Designing an antibody Fv against an FdxN element excision controlling factor protein

How can an antibody grip a surface where acidic and basic side chains lie among greasy ones and exposed loop backbone? It must cover the hydrophobic groups while finding partners for the polar groups it buries. That is the problem posed by this site on the FdxN element excision controlling factor protein of Leptolyngbya sp. NIES-2104. All structures and binding outcomes here are computer predictions, not measurements.

Target: MSDRRYRNIILGVLQEIVARFQSTDSVRTVPVFDEAHNQYQILEIGWDESGNRIFQPIIHLELLEGKIWIQENVTDIDLAKELLEWDVDASDIVLGLHSPSLRRFSEYAID

Starting Fv: VH: EVKLVESGGGLGQPGGSLRLSCATSGFKFDDYNMNWARQPPGKALEWLGFIGIKFQGETTEYSASVKGRFTISRDNSQGILYLQMNTLRAEDSATYYCARTDDFALDYWGQGTSVTVSS VL: DVLMTQTPLSLPVSLGDQASISCRFSQSPDDPDLNNMLEWYLQKSGQSPKLLIYKVSNRASGVPDRFSGSGSGTDFTLKISRVEAEDLGVYYCFQLLSNSFTFGGGTKLEIK

The two are predicted to dock like this:
Amino acid sequence: MSDRRYRNIILGVLQEIVARFQSTDSVRTVPVFDEAHNQYQILEIGWDESGNRIFQPIIHLELLEGKIWIQENVTDIDLAKELLEWDVDASDIVLGLHSPSLRRFSEYAID
Amino acid sequence: EVKLVESGGGLGQPGGSLRLSCATSGFKFDDYNMNWARQPPGKALEWLGFIGIKFQGETTEYSASVKGRFTISRDNSQGILYLQMNTLRAEDSATYYCARTDDFALDYWGQGTSVTVSS
Amino acid sequence: DVLMTQTPLSLPVSLGDQASISCRFSQSPDDPDLNNMLEWYLQKSGQSPKLLIYKVSNRASGVPDRFSGSGSGTDFTLKISRVEAEDLGVYYCFQLLSNSFTFGGGTKLEIK
């Protein structure tokens, strides 16, 4: 498998998600893609209707040793299933947002 | 549509053996962790064990009540889950269910097969 | 050892009542992700169990919005806002404890 292929898949999936989550005047959806370090993040930046600060990653993917790590996902999107639809092997997806002991009960790689 | 059908239940003798099967259809069996559970007449459900997918090593976990006596295996080419029940005891009398794991939940269950171990 | 206690064992109701079922643990699990993996199942008489709620509060497909799950730490609750005849049966909580999945003892929801 090629890190370049998975990198392109990550970029494609996340760009599609950013397009779905269009920014408003008060809350922006901002991609932060660092291909040199294989860190791929979507941020929400702004203020909610109650005046509280919004500054948080809503999705974070990492490409580590040929595997895609889902490190954060606060959205309703099933990112692991999205990656499967883009032909990423289940054995190359790691649910990094879950502990190793819980991952062994998932359908994906433990590490 | 997802379907799980248990079979192989019936009368067993104390100290004897039975083998249960769970035939599956409507999903890619190879991609899912599988479970066995049971329910003695008039009692609560009891999870018995789990078998993982191939690329995780098809590792198994068992409840303390059956560990060492029962063995879970899977035939991915036929889409069949098995429960080998050895050293049967009267307390093994129950309805036995297979269930699929999806996203850490038992989302589909079979209708169950009845096992009676004579006392 | 973590003890899992489901209460009440029997919950008699009239149709249209609100019902509340509790699942409690003697201590929180060491892995904080496990607090988010509590599930509720309904088993109607003569039927196999059906998933109602997963990850504490998410309704499974086809489950009416009168069912709600909540809780954290050691205390979890299933609520039914208006009980209907089709809701009668035995409810089970379910969680991974020390690498072994465990059902609660069950709560029978039945007519007074």
């Amino acid at each position: 498998m090629s890190d370049r292929r998975y990198r392109n898949i990550i970029l494609g999936v996340l760009q599609e998600i950013v397009a779905r989550f269009q920014s408003t005047d008060s809350v922006r959806t901002v991609p932060v893609f660092d291909e040199a370090h294989n860190q791929y993040q979507i941020l929400e930046i702004g203020w909610d209707e109650s005046g509280n600060r919004i500054f948080q990653p809503i999705i974070h993917l990492e490409l580590l040793e040929g595997k895609i790590w889902i490190q954060e996902n606060v959205t309703d999107i099933d990112l692991a299933k999205e990656l499967l639809e883009w032909d990423v092997d289940a054995s190359d997806i790691v649910l990094g947002l879950h502990s190793p002991s819980l991952r062994r009960f998932s359908e994906y790689a433990i590490d | 549509e997802v379907k799980l059908v248990e079979s192989g239940g019936g009368l067993g003798q104390p100290g004897g053996s039975l083998r249960l099967s769970c035939a599956t259809s409507g999903f890619k069996f190879d991609d899912y962790n599988m479970n066995w559970a049971r329910q003695p007449p008039g009692k609560a459900l009891e999870w018995l064990g789990f078998i993982g997918i191939k690329f995780q090593g098809e590792t198994t976990e068992y409840s303390a009540s059956v560990k060492g006596r029962f063995t879970i295996s899977r035939d991915n080419s036929q889409g069949i889950l098995y429960l080998q029940m050895n050293t049967l005891r009267a307390e093994d009398s129950a309805t036995y269910y297979c269930a699929r794991t999806d996203d850490f939940a038992l989302d589909y269950w079979g209708q169950g097969t009845s096992v009676t171990v004579s006392s | 050892d973590v003890l899992m206690t489901q209460t009440p064992l029997s919950l008699p109701v009239s149709l249209g009542d609100q019902a509340s079922i509790s699942c409690r643990f003697s201590q929180s699990p060491d892995d904080p992700d496990l607090n988010n993996m509590l599930e509720w199942y309904l088993q109607k008489s003569g039927q196999s169990p059906k998933l109602l709620i997963y990850k504490v509060s998410n309704r499974a497909s086809g489950v009416p919005d009168r069912f709600s799950g909540s809780g954290s730490g050691t205390d979890f609750t299933l609520k039914i806002s208006r009980v209907e005849a089709e809701d009668l049966g035995v409810y089970y909580c379910f969680q991974l404890l020390s690498n072994s999945f465990t059902f609660g003892g069950g709560t029978k929801l039945e007519i007074k």

Numbering runs sequentially along each chain, not by an antibody scheme. Binder residues are marked VH or VL, and unmarked residues are the target's. Each mutant is built on the current lead, initially the starting Fv, and compared with it.

Is VH Q56I + VH T101I likely to hurt the interaction with the target?

Result: Yes, it is predicted to hurt badly. In the lead, VH Q56 in CDR-H2 rests against R104 and I110 and hydrogen-bonds to the backbone of S106 and Y108. VH T101 in CDR-H3 only grazes F105 and E107. The mutant has no reliable pose. Isoleucine's side chain cannot make those hydrogen bonds, a plausible cost, though either mutation could be responsible.

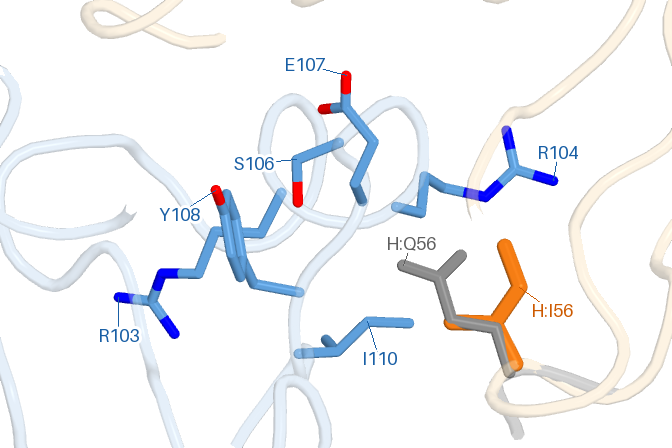
VH Q56I laid onto the lead's pose near R104, S106, Y108 and I110, with the old side chain gray, the new one orange and target residues blue. Each close-up shows one of several predicted models, with close polar atoms joined by dashes; only those that persist from model to model count as bonds in the text.

Which direction does binding move with VH I53H + VL D33T?

Result: Sharply downward in the prediction. VH I53 in CDR-H2 lies against E107, while VL D33 in CDR-L1 hydrogen-bonds to H98 and the S99 backbone and touches L102. The mutant cannot be placed with confidence. Neutral, branched threonine may be a poor stand-in for aspartate's carboxylate, but its effect cannot be separated from the histidine's.

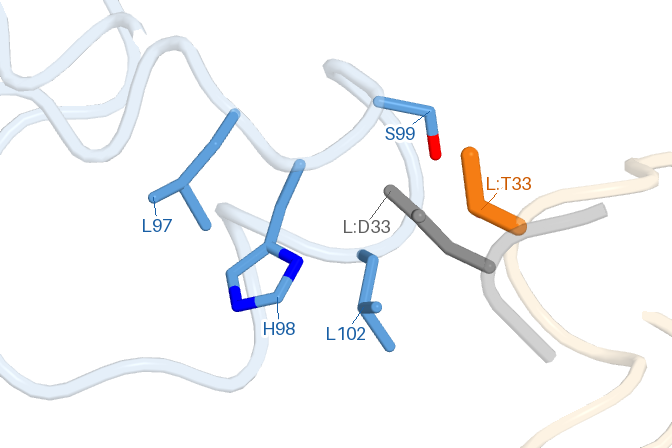
VL D33T laid onto the lead's pose near H98, S99 and L102.

Could VH N33D + VH F55Y weaken the interaction?

Result: Yes, a large weakening is predicted. VH N33 in CDR-H1 hydrogen-bonds to the backbone of F105 and S106, and VH F55 in CDR-H2 covers A90, S91 and Y108. No trustworthy pose emerges for the mutant. Aspartate removes a hydrogen-bond donor and adds negative charge near E107, which may matter, as may tyrosine's extra hydroxyl.

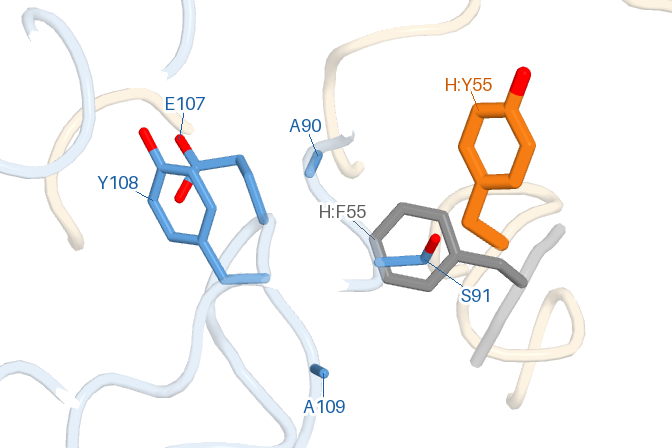
VH F55Y laid onto the lead's pose near A90, S91 and Y108.

Does VH D31T + VH F55D tend to improve or spoil binding?

Result: It tends to spoil predicted binding. VH position 31 in CDR-H1 stays peripheral, but VH D55 merely brushes A90 and S91, where the ring had packed, and no longer reaches Y108. VH Q56 also loses its backbone hydrogen bonds and its contact with I110, although VL L34 settles against L102. The ring may help seat the whole CDR-H2 loop.

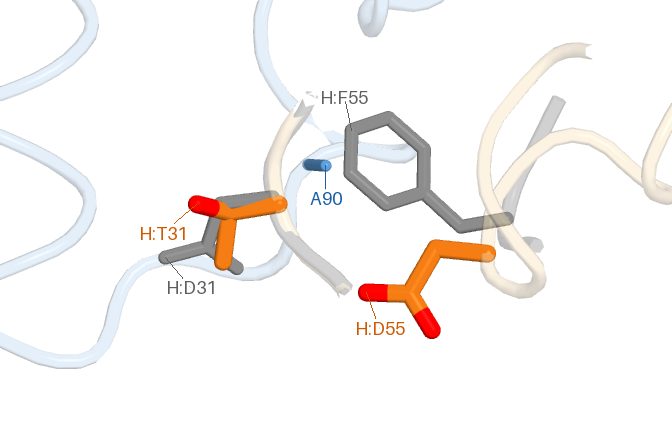
VH F55D and VH D31T with target A90, the old binder laid onto the new pose.

Might the VH Q56H + VH T101K mutant be expected to bind more poorly?

Result: Yes, much poorer binding is expected. VH H56 retains the packing and the Y108 backbone bond but loses the bond to S106. VH K101 gains a hydrogen bond to the F105 backbone, and VL D31 replaces VL M37 against L102. These modest shifts do not explain so large a drop.

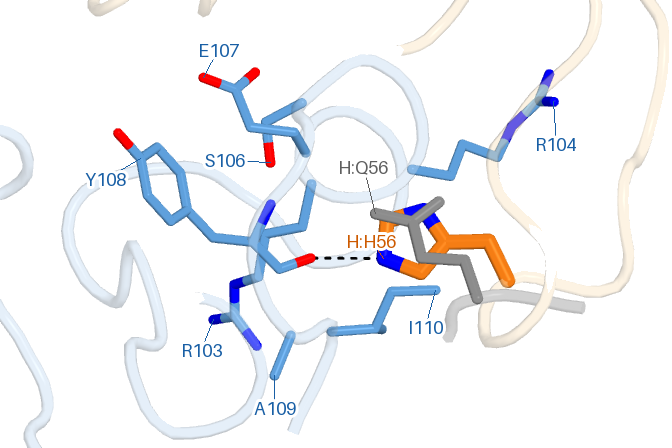
VH Q56H near R104, S106, Y108 and I110.

Where does VH I53S + VL N99D stand relative to the current lead?

Result: Behind it in predicted binding. VH S53 trades packing on E107 for a hydrogen bond to its backbone, while VL position 99 in CDR-L3 still only skims R104 and F105. VH F55 loses Y108, and VH Q56 exchanges its S106 and Y108 backbone bonds for one to R104. Isoleucine may therefore help position its loop neighbours.

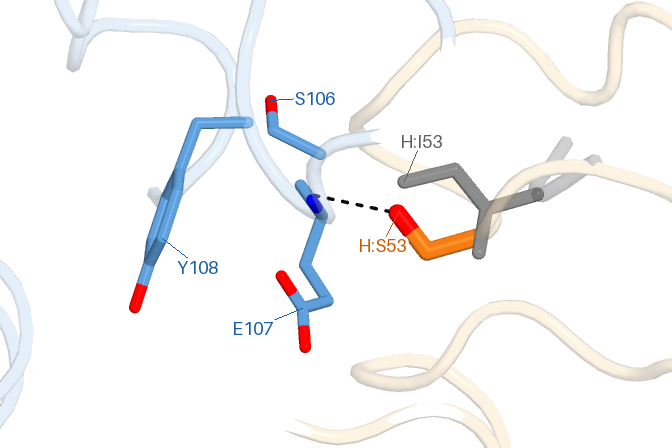
VH I53S near S106, E107 and Y108.

Is VH Q56W + VH D102N likely to hurt the interaction?

Result: Yes, severely, according to the model. VH D102 in CDR-H3 forms a salt bridge with K81 but also sits near the like charge of E107, and asparagine would remove both effects. With no dependable pose, the cause is uncertain. A bulky indole may be unable to follow VH Q56 to the target backbone.

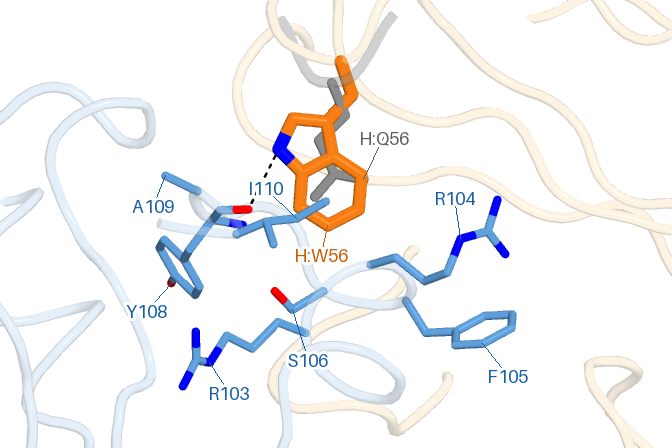
VH Q56W near R104, S106, Y108 and I110.

Which direction does binding move with VH F55W + VH F104L?

Result: Predicted binding moves far downward. VH W55 keeps the old contacts and adds E107 and A109. In CDR-H3, however, VH F104 spans H98, L102, F105 and S106, whereas leucine reaches only F105. New contacts from VH D103, VL L34 and VL N99 do not compensate. Losing that central ring is the likelier cause, though it is not tested alone.

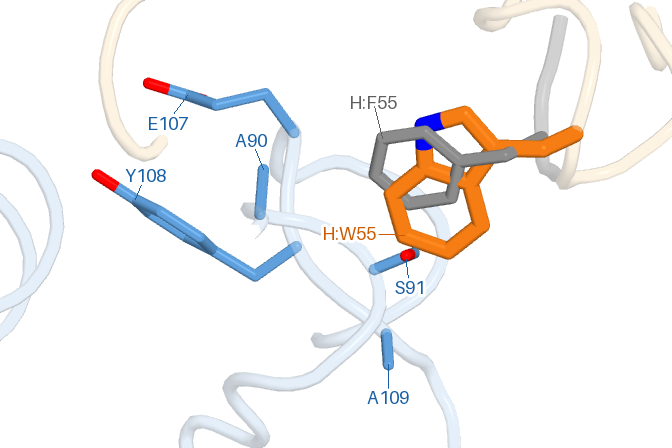
VH F55W near A90, S91, E107, Y108 and A109.

Could VH I53W + VH T101K weaken the interaction?

Result: Yes, it is predicted to weaken it greatly. Both positions lie near E107 and receive larger side chains, and the mutant's placement is uncertain. Crowding is possible. VH T101K also appears in an earlier large loss, which casts suspicion on it without clearing the tryptophan.

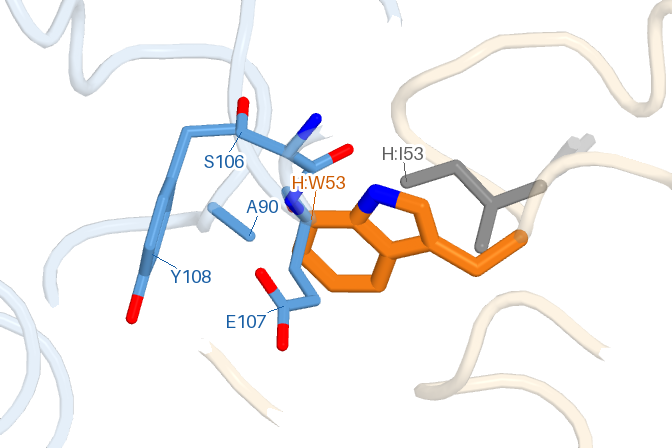
VH I53W laid onto the lead's pose near S106, E107 and Y108.

Does VH Q56K + VH D102Y tend to improve or spoil binding?

Result: It tends to improve predicted binding, and the mutant becomes the current lead. VH K56 keeps the S106 and Y108 backbone bonds, adds one to R103, and lies along Y108 and I110. Lysine's flexible chain and charged tip plausibly suit a cluster of backbone carbonyls. VH Y102 gives up the K81 salt bridge, removes the like charge beside E107 and hydrogen-bonds to D78. VH F55 gains A109, while VH D103 loses its backbone bond to E107. Neither mutation can be credited alone.

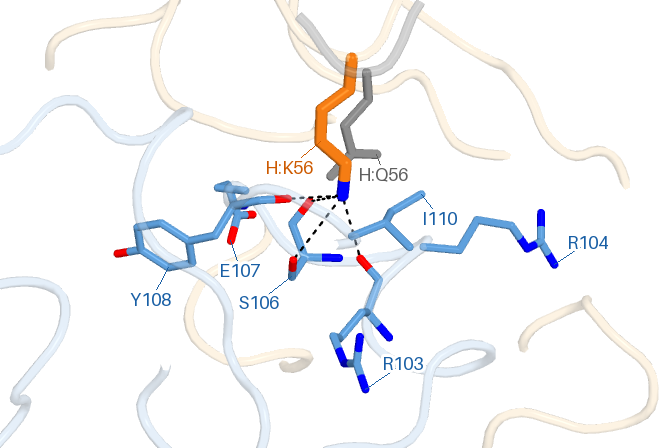
VH Q56K near R103, S106, Y108 and I110.

Might the VH D31Y + VH I53E mutant be expected to bind more poorly?

Result: Yes, it is expected to bind far more poorly. VH D31 hardly meets E107, whereas VH I53 presses against it. The mutant yields no credible pose. Glutamate beside glutamate could repel, although losses with every other replacement of VH I53 suggest that its shape matters too.

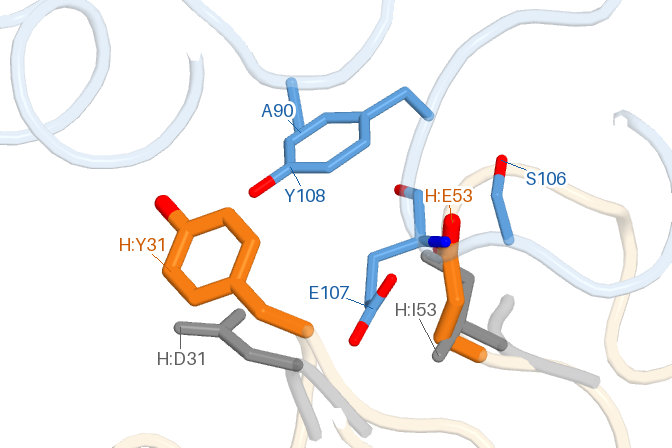
VH I53E and VH D31Y near S106, E107 and Y108.

Where does VH Y32N + VH K56Y stand relative to the current lead?

Result: Far behind in the prediction. VH Y32 in CDR-H1 makes only glancing contact with E107, while VH K56 is closely engaged with the target backbone. The mutant's pose is unreliable, but a rigid ring probably cannot reproduce lysine's bonds, consistent with the histidine and tryptophan mutants.

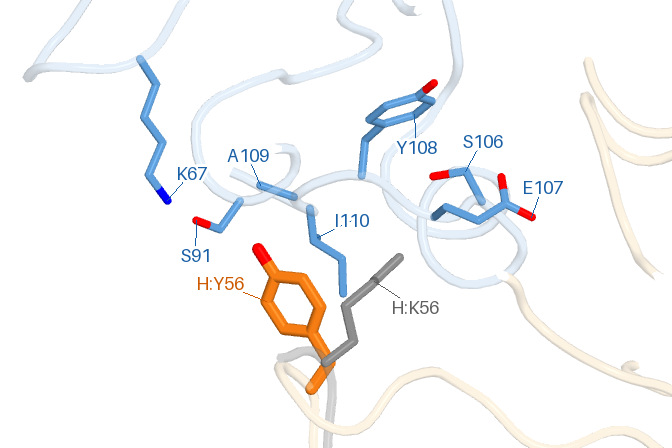
VH K56Y near S106, Y108 and I110.

Is VH T101S + VL L34F likely to hurt the interaction?

Result: No, it is predicted to help, and both mutations join the current lead. VL L34 in CDR-L1 scarcely reaches L102, but phenylalanine lies against the target's S101, L102 and F105, apparently covering more of this largely greasy helical patch. VH S101 remains marginal to E107. Nearby, VH Y102 gains packing on E107 and a hydrogen bond to Y108, and VH D103 recovers its backbone bond, while VH N33 stops packing on E107. The ring offers the more direct explanation, but serine may let CDR-H3 settle.

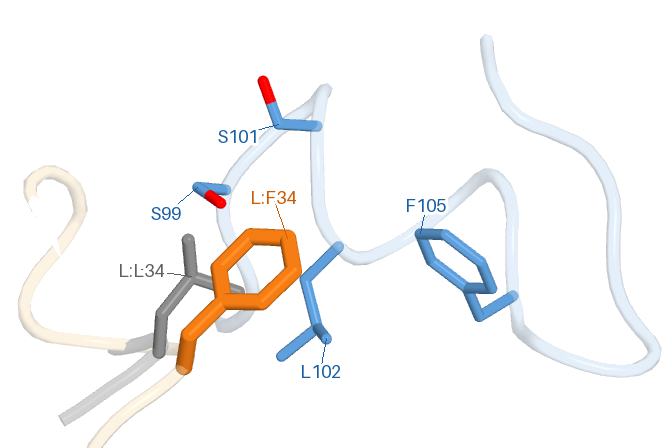
VL L34F near the target's S101, L102 and F105.

Which direction does binding move with VH Y32H + VL S98E?

Result: Nowhere; predicted binding stays about flat, and the lead is kept. VH position 32 barely meets E107 before or after, and the same holds for VL position 98 in CDR-L3 and F105. VH N33 loses its S106 backbone bond and VH Y102 its packing on K81 and E107, yet these losses have no clear effect.

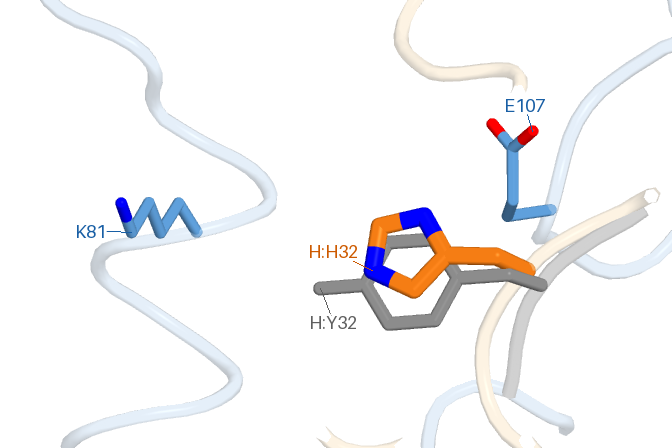
VH Y32H near K81 and E107.

The best design overall carries VH Q56K + VH T101S + VH D102Y + VL L34F. Its interface is modelled with confidence, and its predicted binding is far better than that of the starting Fv.

Final Fv: VH: EVKLVESGGGLGQPGGSLRLSCATSGFKFDDYNMNWARQPPGKALEWLGFIGIKFKGETTEYSASVKGRFTISRDNSQGILYLQMNTLRAEDSATYYCARSYDFALDYWGQGTSVTVSS VL: DVLMTQTPLSLPVSLGDQASISCRFSQSPDDPDFNNMLEWYLQKSGQSPKLLIYKVSNRASGVPDRFSGSGSGTDFTLKISRVEAEDLGVYYCFQLLSNSFTFGGGTKLEIK

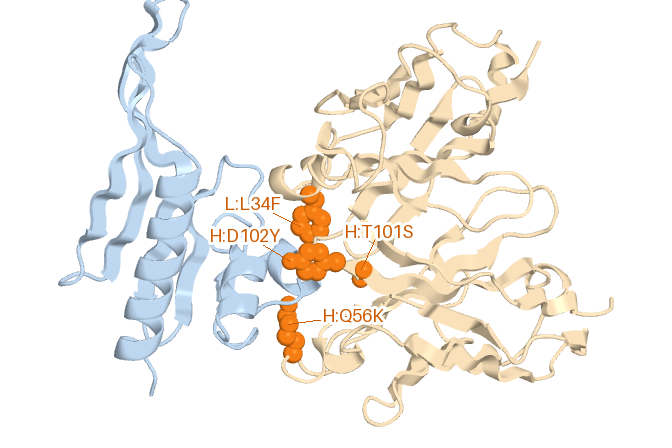
The whole final complex, with the target pale blue, the binder pale orange and side chains that differ from the start as orange spheres.

What does this target want from a binder? Because the mutations come in pairs, single-position preferences remain inferences. The predictions favor aromatic cover over L102 and F105, led by VH F104 and VL F34 and supported by VH F50, VL M37, VL L96 and VL F101. They also favor VH F55 against A90, S91 and Y108, with VH I53 against E107.

Around that packing, the favored design offers the target backbone hydrogen-bond donors: a long, flexible lysine at VH 56 and asparagine at VH 33. VH Y102 reaches D78 and Y108, with a small residue beside it at VH 101. VL D31 and VL D33 engage the H98 and S99 region, and framework VH E61 pairs with R104.

The predictions argue against rings or isoleucine at VH 56, larger side chains at VH 101, replacing VH I53, and shrinking VH F55 or VH F104. New negative charge near E107 also looks risky.